# An antibody Fv against ribosomal protein S20

Our target is 30S ribosomal protein S20 from Rubrivirga: MPQHKSAAKRVRQDAKRRLRNRYQKVRLRTLVKEIQSETDPADAQAKLNAAKAQIDRLAGRRVVHPNTAARVKSQLERHVQTLG

Our starting binder is an antibody Fv: VH: QVQLQESGPGLVKPSETLSLTCTVSGGSFSFLGRLWGWIRQPPGKGLEWIGSIFPSGSTNYNPSLKSRVTISVDTSKNQFSLKMNSMTAADTAVYYCARDGFGGGDSDDGGTFDPFAYWGQGTLVTVSS VL: QSALTQPPSVSGAPGQRVAISCTGSSANIGDSDDVHWYQQLPRTAPKLLIYGNNNRPSGVPDRFSGSQSGTSASLVITGLQPEDEADYFCQSVDVITEALVFGTGTKVTVL

Structure prediction before any mutation:
């Protein structure tokens, strides 16, 4: 239990941050699923191009670690290349 | 630019199920991890969030409505839907579908939720015997 | 699960300043909360007016501004114009229920 006003403020700020990060991680999983389920090579490439910008934004906001963002982008790039 | 259009019956009998569909058109891509929502407004009253869905199928509902609400998505048709069971006169309202502002530039500032930046025209649903 | 509290109405003459309060709790509006504001003209859908406490989307005049402190937020309209007569709603998220919560709404009347 917080003993001071500044401790209580940090608890509220941490709760908000955790909720925001959880929602942004759902966004990332959604982007990955949409690209992985696409079978048309041109559509998959267009989705990948748009998703890279969003993945970079999430990494810049520190929602995901930069190494995770790079790995996910590489994984999606390889997937799209296999479509043709 | 993205456009949203609600469709469904304007009249529902008490105890029956409301079924509404939001059809999405325009814009570059509607899949980009955007959050889609249903909001209602009883005549002369305020806005009430019903629930939201990501295209992956992940949902979040207003706790006061959760037991009788289902939101689903059909990405092949660019549509998402609302079903609400056990309708009563208190459920008479204008029902709006909406999309968040994620990926729109102006609203992606790292907050808990992006705002609802795009709204349909709304459709009045009256619950009457 | 309380709605955010707003005054039912405020009024002002053209050119005047009006302020609309939005009061919540530590579970929804806090120092790190993103509060959004919507304008709803008669018989129309709500329109995003302010997001993330004090940011204006393109096309929203700079006479609209927002602020947040503690568990409260405020929308300020300076240079009030007749077309500003509308309902205004704040919106936040409750971290306990994870629900989106709108304010009770404020009708702005231009005298």
């Amino acid at each position: 239990m917080p003993q001071h006003k500044s401790a209580a403020k940090r608890v509220r700020q941490d709760a908000k941050r955790r909720l925001r990060n959880r929602y942004q991680k759902v966004r990332l999983r959604t982007l990955v699923k949409e690209i992985q389920s696409e079978t048309d090579p041109a559509d998959a490439q267009a989705k990948l191009n748009a998703a890279k910008a969003q993945i970079d934004r999430l990494a810049g906001r520190r929602v995901v670690h930069p190494n995770t963002a790079a790995r996910v982008k590489s994984q999606l790039e390889r997937h799209v290349q296999t479509l043709g | 630019q993205v456009q949203l259009q609600e469709s469904g019956p304007g009249l529902v009998k008490p105890s029956e199920t409301l079924s509404l569909t939001c059809t999405v058109s325009g814009g570059s891509f509607s899949f980009l991890g955007r959050l889609w929502g249903w909001i209602r407004q009883p005549p002369g009253k305020g806005l009430e969030w019903i629930g939201s869905i990501f295209p992956s199928g992940s949902t979040n509902y207003n706790p006061s409505l959760k037991s009788r609400v289902t939101i689903s998505v059909d990405t092949s048709k660019n549509q998402f839907s609302l079903k609400m069971n056990s309708m009563t006169a208190a459920d008479t309202a204008v029902y709006y579908c909406a999309r968040d502002g994620f990926g729109g530039g102006d609203s992606d500032d790292g907050g808990t939720f992006d705002p609802f930046a795009y709204w349909g025209q709304g459709t009045l649903v009256t619950v009457s015997s | 699960q309380s709605a955010l509290t707003q005054p039912p109405s405020v009024s002002g003459a053209p050119g005047q300043r009006v302020a609309i309060s939005c009061t919540g709790s530590s579970a929804n509006i806090g120092d790190s909360d993103d509060v959004h504001w919507y304008q709803q003209l008669p018989r129309t859908a709500p329109k995003l007016l302010i997001y993330g406490n004090n940011n204006r989307p393109s096309g929203v005049p700079d006479r609209f501004s927002g602020s947040q402190s503690g568990t409260s937020a405020s929308l300020v309209i300076t240079g009030l114009q007749p077309e500003d007569e509308a309902d205004y709603f704040c919106q936040s998220v409750d971290v306990i229920t994870e629900a989106l919560v709108f304010g009770t709404g404020t009708k702005v009347t231009v005298l």

The site is helical and rich in lysine and arginine. The heavy chain covers Tyr23, Arg27 and Thr30, while the light chain lies along Lys9 to Arg22. Binder residues carry H: or L: and are numbered sequentially along each chain; unprefixed residues are the target's. Every structure and binding outcome here is a computer prediction, with nothing measured.

## The light-chain edge and the heavy-chain loops

We begin with L:Val95 to Ile, where valine rests against Ala15, Lys16 and Leu19. With this swap, the binder is predicted to bind more strongly, and it becomes our working design. Isoleucine settles on Lys16, and H:Leu35 picks up Tyr23, though hydrogen bonds to Tyr23 and Arg61 disappear. The contacts offer no clear explanation for the gain.

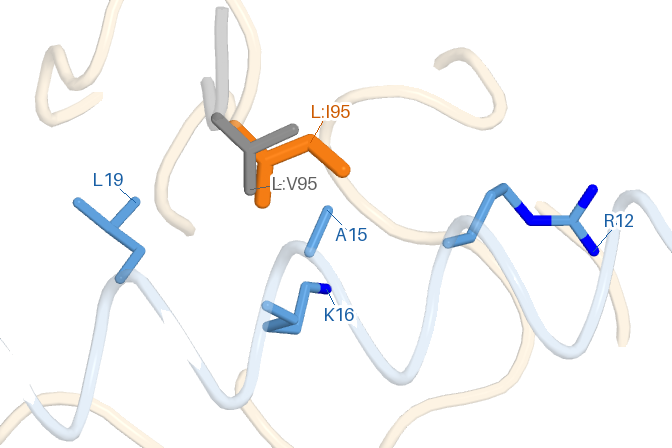
L:Val95 to Ile beside Arg12, Ala15, Lys16 and Leu19, with the old side chain gray, the new one orange and target residues blue. Throughout, dashed lines are the polar contacts of just the one model drawn; the discussion ignores those that don't recur across predictions.

Trial two pairs H:Phe31 to Lys with H:Pro55 to His. The phenylalanine grazes Glu34, and the proline sits on Thr30 and Glu34. The variant is predicted to perform far worse than the working design. No reliable pose emerges. Lysine may be repelled by this basic target, or histidine may be too bulky; we cannot separate them.

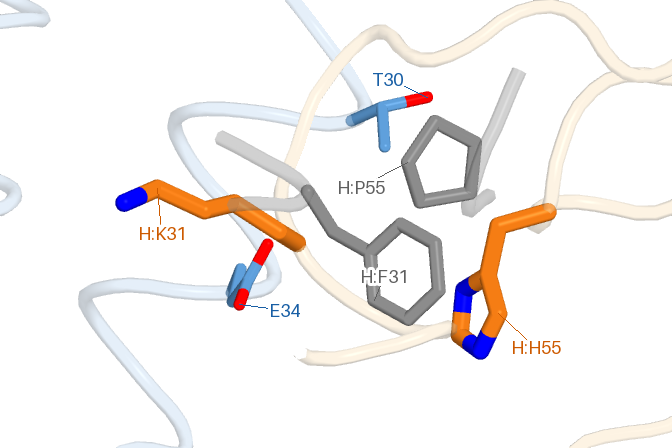
H:Pro55 to His and H:Phe31 to Lys, with Thr30 and Glu34.

Next comes H:Pro55 to Ser, again at Thr30 and Glu34, with L:Ser32 to Asp, whose serine hydrogen-bonds to Lys16. Relative to the working design, this variant is predicted to bind better, and we carry both swaps forward. H:Ser55 hydrogen-bonds to Glu34, while L:Asp32 only brushes Arg12, Gln13 and Lys16. The new bond could help, as could negative charge near basic residues, but neither swap is tested alone.

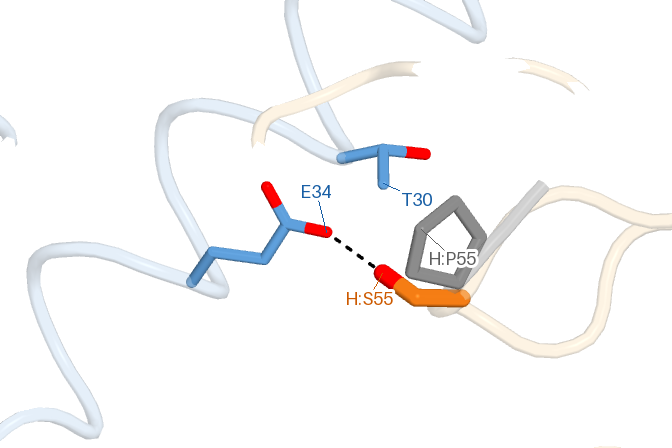
H:Pro55 to Ser, with Thr30 and Glu34.

## Around Tyr23 and Lys47

Now take H:Phe54 to Ser. The ring lies across Tyr23, Val26, Arg27 and Thr30. After this swap, the complex is expected to form far less readily. The model finds no dependable pose, presumably because serine leaves that broad surface uncovered.

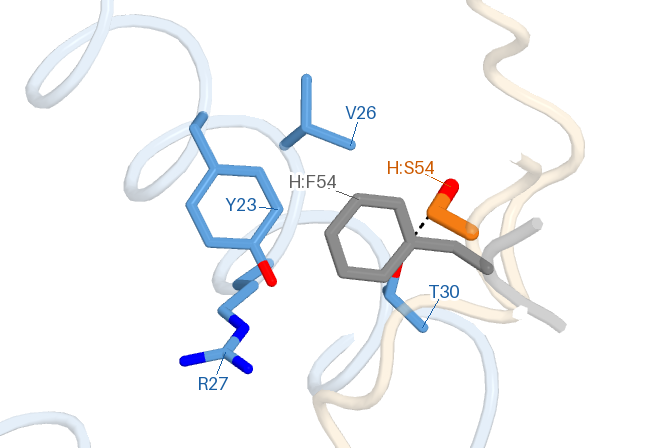
H:Phe54 to Ser, with Tyr23, Val26, Arg27 and Thr30.

Trial five combines H:Phe29 to Tyr with H:Thr112 to Ala. The phenylalanine touches Lys47; the threonine hydrogen-bonds to Lys16 and leans on Arg20. Predicted binding appears unaffected, so the working design stays. Tyrosine adds Ala46, while alanine only skims Arg20 and Tyr23. Either both changes matter little or they cancel.

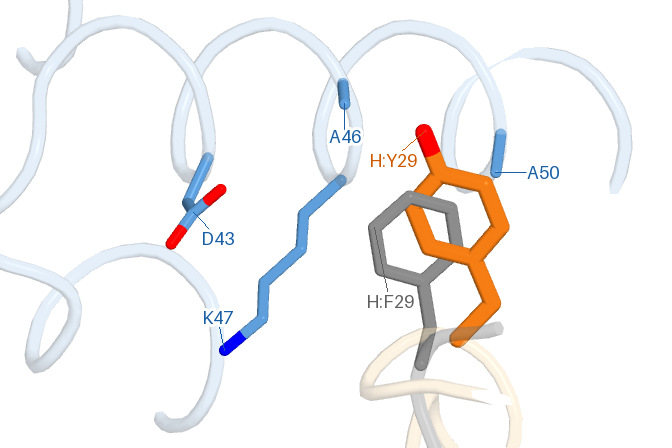
H:Phe29 to Tyr, with Asp43, Ala46, Lys47 and Ala50.

We return to the ring spanning Tyr23 to Thr30 with H:Phe54 to Leu. So edited, the binder is predicted to bind less strongly. Leucine keeps only Val26, and H:Phe113 slips off Tyr23. Together with serine's larger penalty, this suggests that a hydrophobic side chain helps, but covering the patch takes an aromatic ring's breadth.

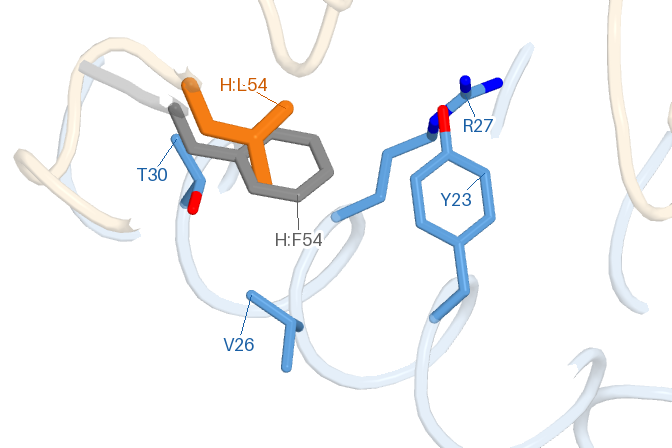
H:Phe54 to Leu, with Tyr23, Val26, Arg27 and Thr30.

Trial seven makes H:Ser56 to Asn and H:Asp114 to Asn. The serine hydrogen-bonds to Thr30, and the aspartate forms a salt bridge with Arg27. In the model, this variant performs on par with the working design, which we retain. H:Asn56 preserves the hydrogen bond, but H:Asn114 has little contact with Arg27. That bridge may be dispensable because H:Asp100 also pairs with Arg27.

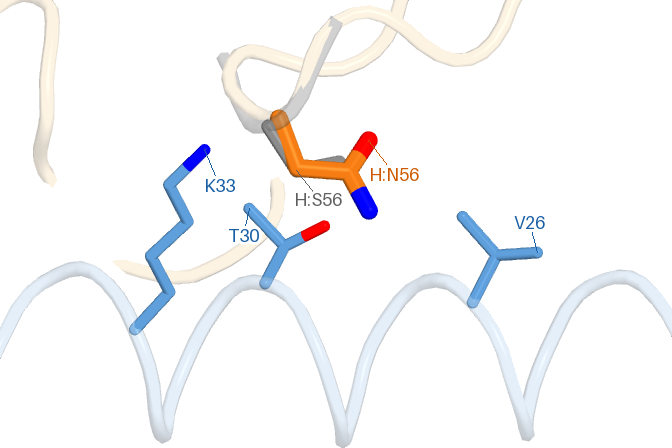
H:Ser56 to Asn, with Val26, Thr30 and Lys33.

Consider H:Leu35 to Asp, where leucine nestles against Tyr23. This variant is predicted to bind far worse than the working design. No convincing pose remains. Even on a basic target, a carboxylate is likely costly to bury where a hydrocarbon meets an aromatic ring.

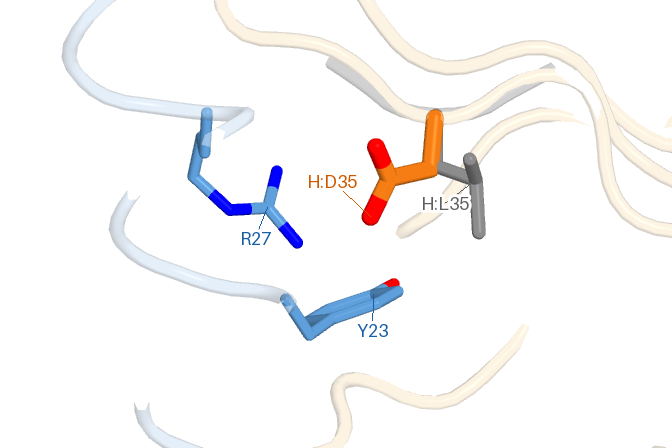
H:Leu35 to Asp, laid onto the earlier design's pose, with Tyr23 and Arg27.

Trial nine takes H:Phe29 to Tyr alone, at its contact with Lys47. The complex is expected to form about as readily, and we keep phenylalanine. Tyrosine reaches Ala46 and Ala50 as well, to no evident benefit. This suggests that H:Thr112 to Ala was also roughly neutral in trial five.

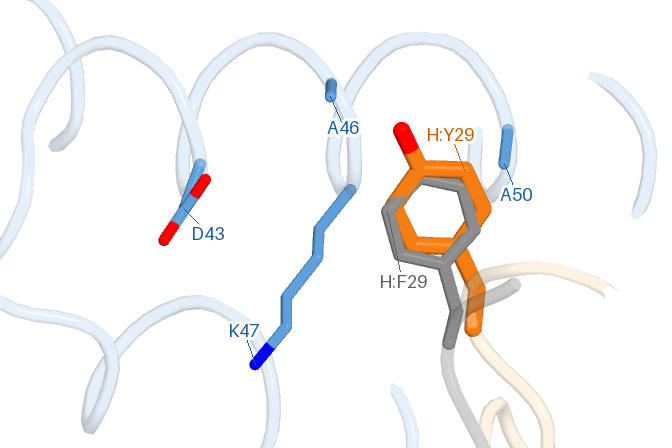
H:Phe29 to Tyr, with Asp43, Ala46, Lys47 and Ala50.

## The loops facing Glu34

Next is H:Leu32 to Trp. Leucine fits against Leu31, Lys47, Ala50 and Ala51, and its backbone hydrogen-bonds to Glu34. With tryptophan present, predicted binding appears diminished. The ring reaches Gln54, but the hydrogen bonds to Glu34 from H:Leu32, H:Gly33 and H:Ser55 are gone. The added bulk probably pushes the loops out of register.

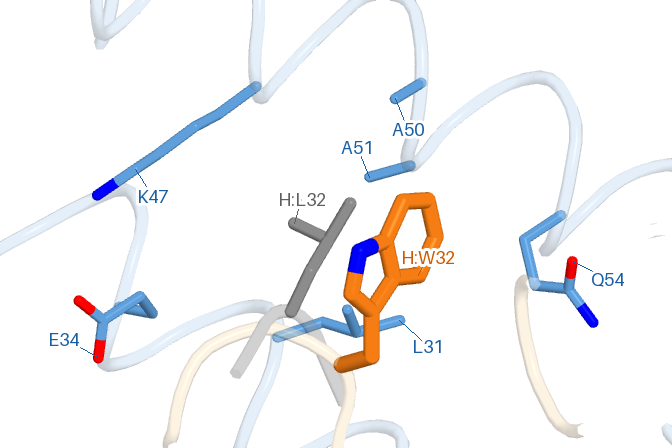
H:Leu32 to Trp, with Leu31, Glu34, Lys47, Ala50, Ala51 and Gln54.

Trial eleven joins H:Gly33 to Ile and H:Ser55 to Val. The glycine backbone hydrogen-bonds to Arg27 and Glu34, and the serine to Glu34. With both swaps, the binder is predicted to bind far less strongly. The model cannot place it with confidence. Isoleucine may crowd a close backbone approach, and valine lacks serine's hydroxyl; either could be responsible.

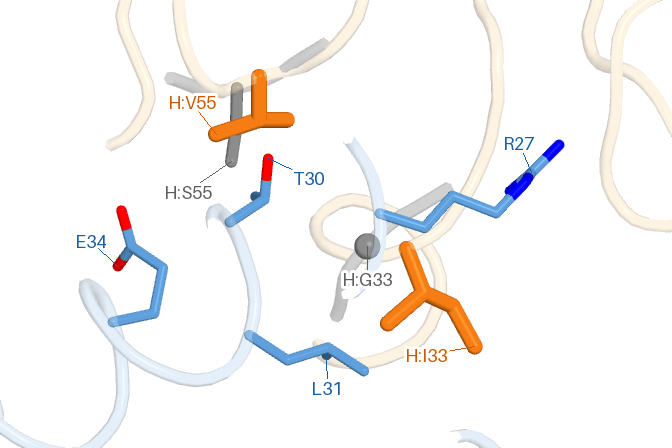
H:Gly33 to Ile and H:Ser55 to Val, with Arg27, Thr30, Leu31 and Glu34.

Now we try H:Phe31 to Ala, where the ring makes only glancing contact with Glu34. This variant is predicted to outperform the working design, and takes its place. Alanine touches Lys47, and its backbone hydrogen-bonds to Glu34. Removing a largely idle ring plausibly lets the loop settle closer.

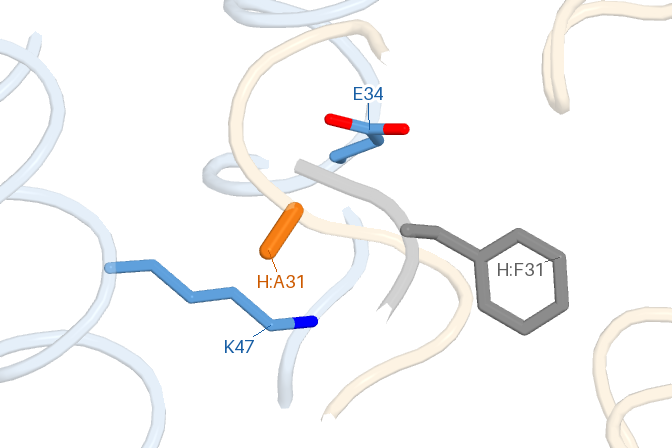
H:Phe31 to Ala, with Glu34 and Lys47.

Trial thirteen couples H:Ala31 to Ser, at those Glu34 and Lys47 contacts, with H:Asp114 to Pro, at the Arg27 salt bridge. The variant is expected to bind about the same as the working design, so neither swap is adopted. Serine keeps the backbone bond but loses Lys47, and proline scarcely meets Arg27. New salt bridges to Arg12, Lys16 and Arg57 elsewhere may compensate. Still, a small residue seems sufficient at H:31, and H:Asp114 again looks replaceable.

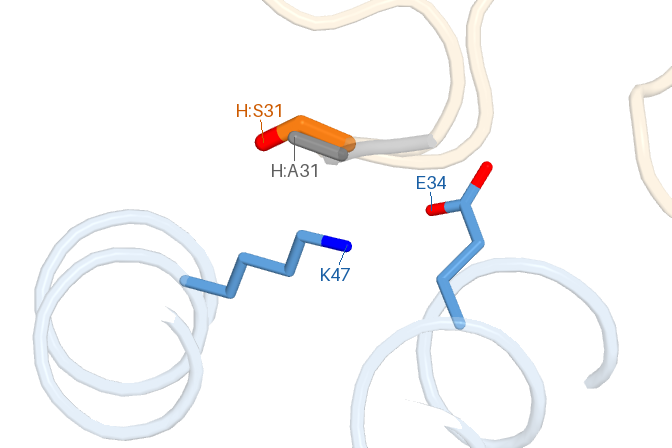
H:Ala31 to Ser, with Glu34 and Lys47.

Then come H:Ser55 to Tyr and H:Phe113 to Tyr. The serine bonds to Glu34, and the phenylalanine lies on Leu19 and Tyr23. The complex is expected to form far less readily. H:Tyr113 keeps the same partners. H:Tyr55 presses on Lys33 and Glu34 and hydrogen-bonds to Ser37, while backbone bonds from H:Ser30 and H:Ala31 vanish. Crowding at H:55 is the likelier cause, though the pairing leaves that unproven.

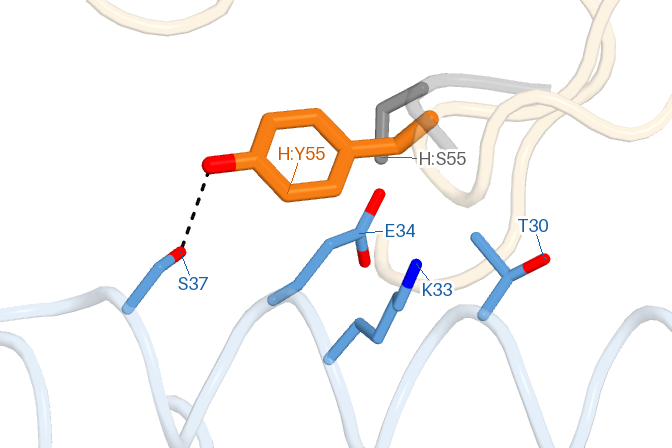
H:Ser55 to Tyr, with Thr30, Lys33, Glu34 and Ser37.

## Beside Tyr23 and Arg27

Trial fifteen is H:Asn60 to Thr, where asparagine touches and hydrogen-bonds to Tyr23. Modelled binding appears unaffected, and asparagine stays. Threonine makes no lasting target contact, so that hydrogen bond, which comes and goes between designs, probably contributes little.

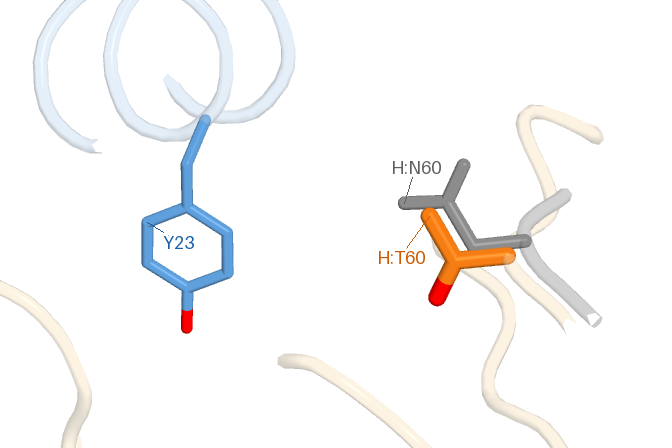
H:Asn60 to Thr, with Tyr23.

We turn to H:Arg34 to His, where arginine only brushes Arg27 and Glu34. With this swap, the binder is predicted to bind less strongly. Histidine grazes Arg27 and Gln54. Contacts appear toward Gln54, Arg57 and Leu58, but the backbone bonds from H:Ser30 to Lys47 and from H:Ala31 and H:Leu32 to Glu34 are lost. Arginine may therefore help indirectly, by positioning its loop.

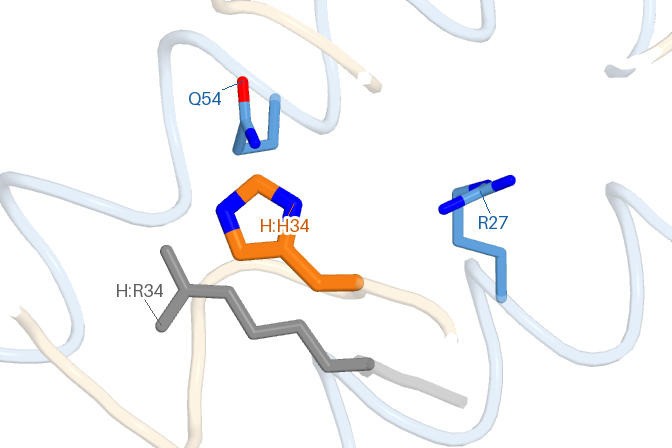
H:Arg34 to His, with Arg27 and Gln54.

## What the target wants

The best design, from trial twelve, carries L:Val95 to Ile, L:Ser32 to Asp, H:Pro55 to Ser and H:Phe31 to Ala. It is predicted to bind far better than the start, with a confidently modelled interface.

Here is its sequence: VH: QVQLQESGPGLVKPSETLSLTCTVSGGSFSALGRLWGWIRQPPGKGLEWIGSIFSSGSTNYNPSLKSRVTISVDTSKNQFSLKMNSMTAADTAVYYCARDGFGGGDSDDGGTFDPFAYWGQGTLVTVSS VL: QSALTQPPSVSGAPGQRVAISCTGSSANIGDDDDVHWYQQLPRTAPKLLIYGNNNRPSGVPDRFSGSQSGTSASLVITGLQPEDEADYFCQSVDIITEALVFGTGTKVTVL

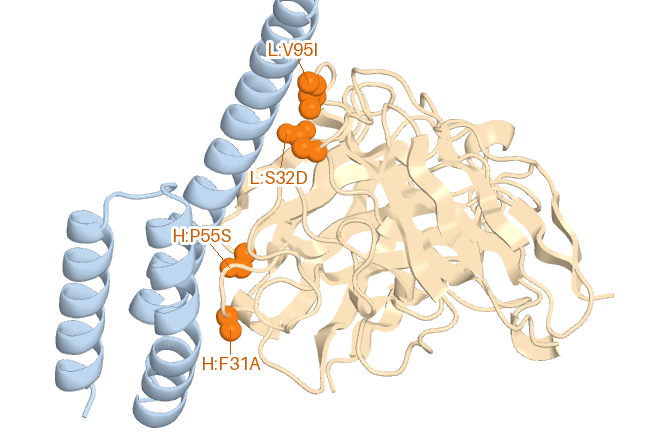
The whole final complex, with the target pale blue, the binder pale orange and side chains that differ from the start as orange spheres.

The predictions favor a hydrophobic center, with a broad aromatic at H:54 across Tyr23 to Thr30 and leucine at H:35 against Tyr23. Around Glu34 they favor close backbone hydrogen bonding, with a small residue at H:31, leucine at H:32 and arginine at H:34. Glycine at H:33 and serine at H:55 also look preferred, though that evidence comes from paired swaps.

On the light chain, they favor isoleucine over valine at L:95, beside Lys16. Acidic residues complement the surrounding charges, with L:Asp31 at Lys9, L:Asp33 at Arg12 and Lys16, L:Glu98 at Arg22 and H:Asp100 at Arg27, although none is tested directly. H:29, H:56, H:60, H:112 and H:114 appear tolerant of the swaps tried.

The predictions argue against shrinking H:Phe54, putting an acid at H:35, or adding bulk near Glu34, where extra contacts can come at the cost of the hydrogen bonds that seem to seat the loops.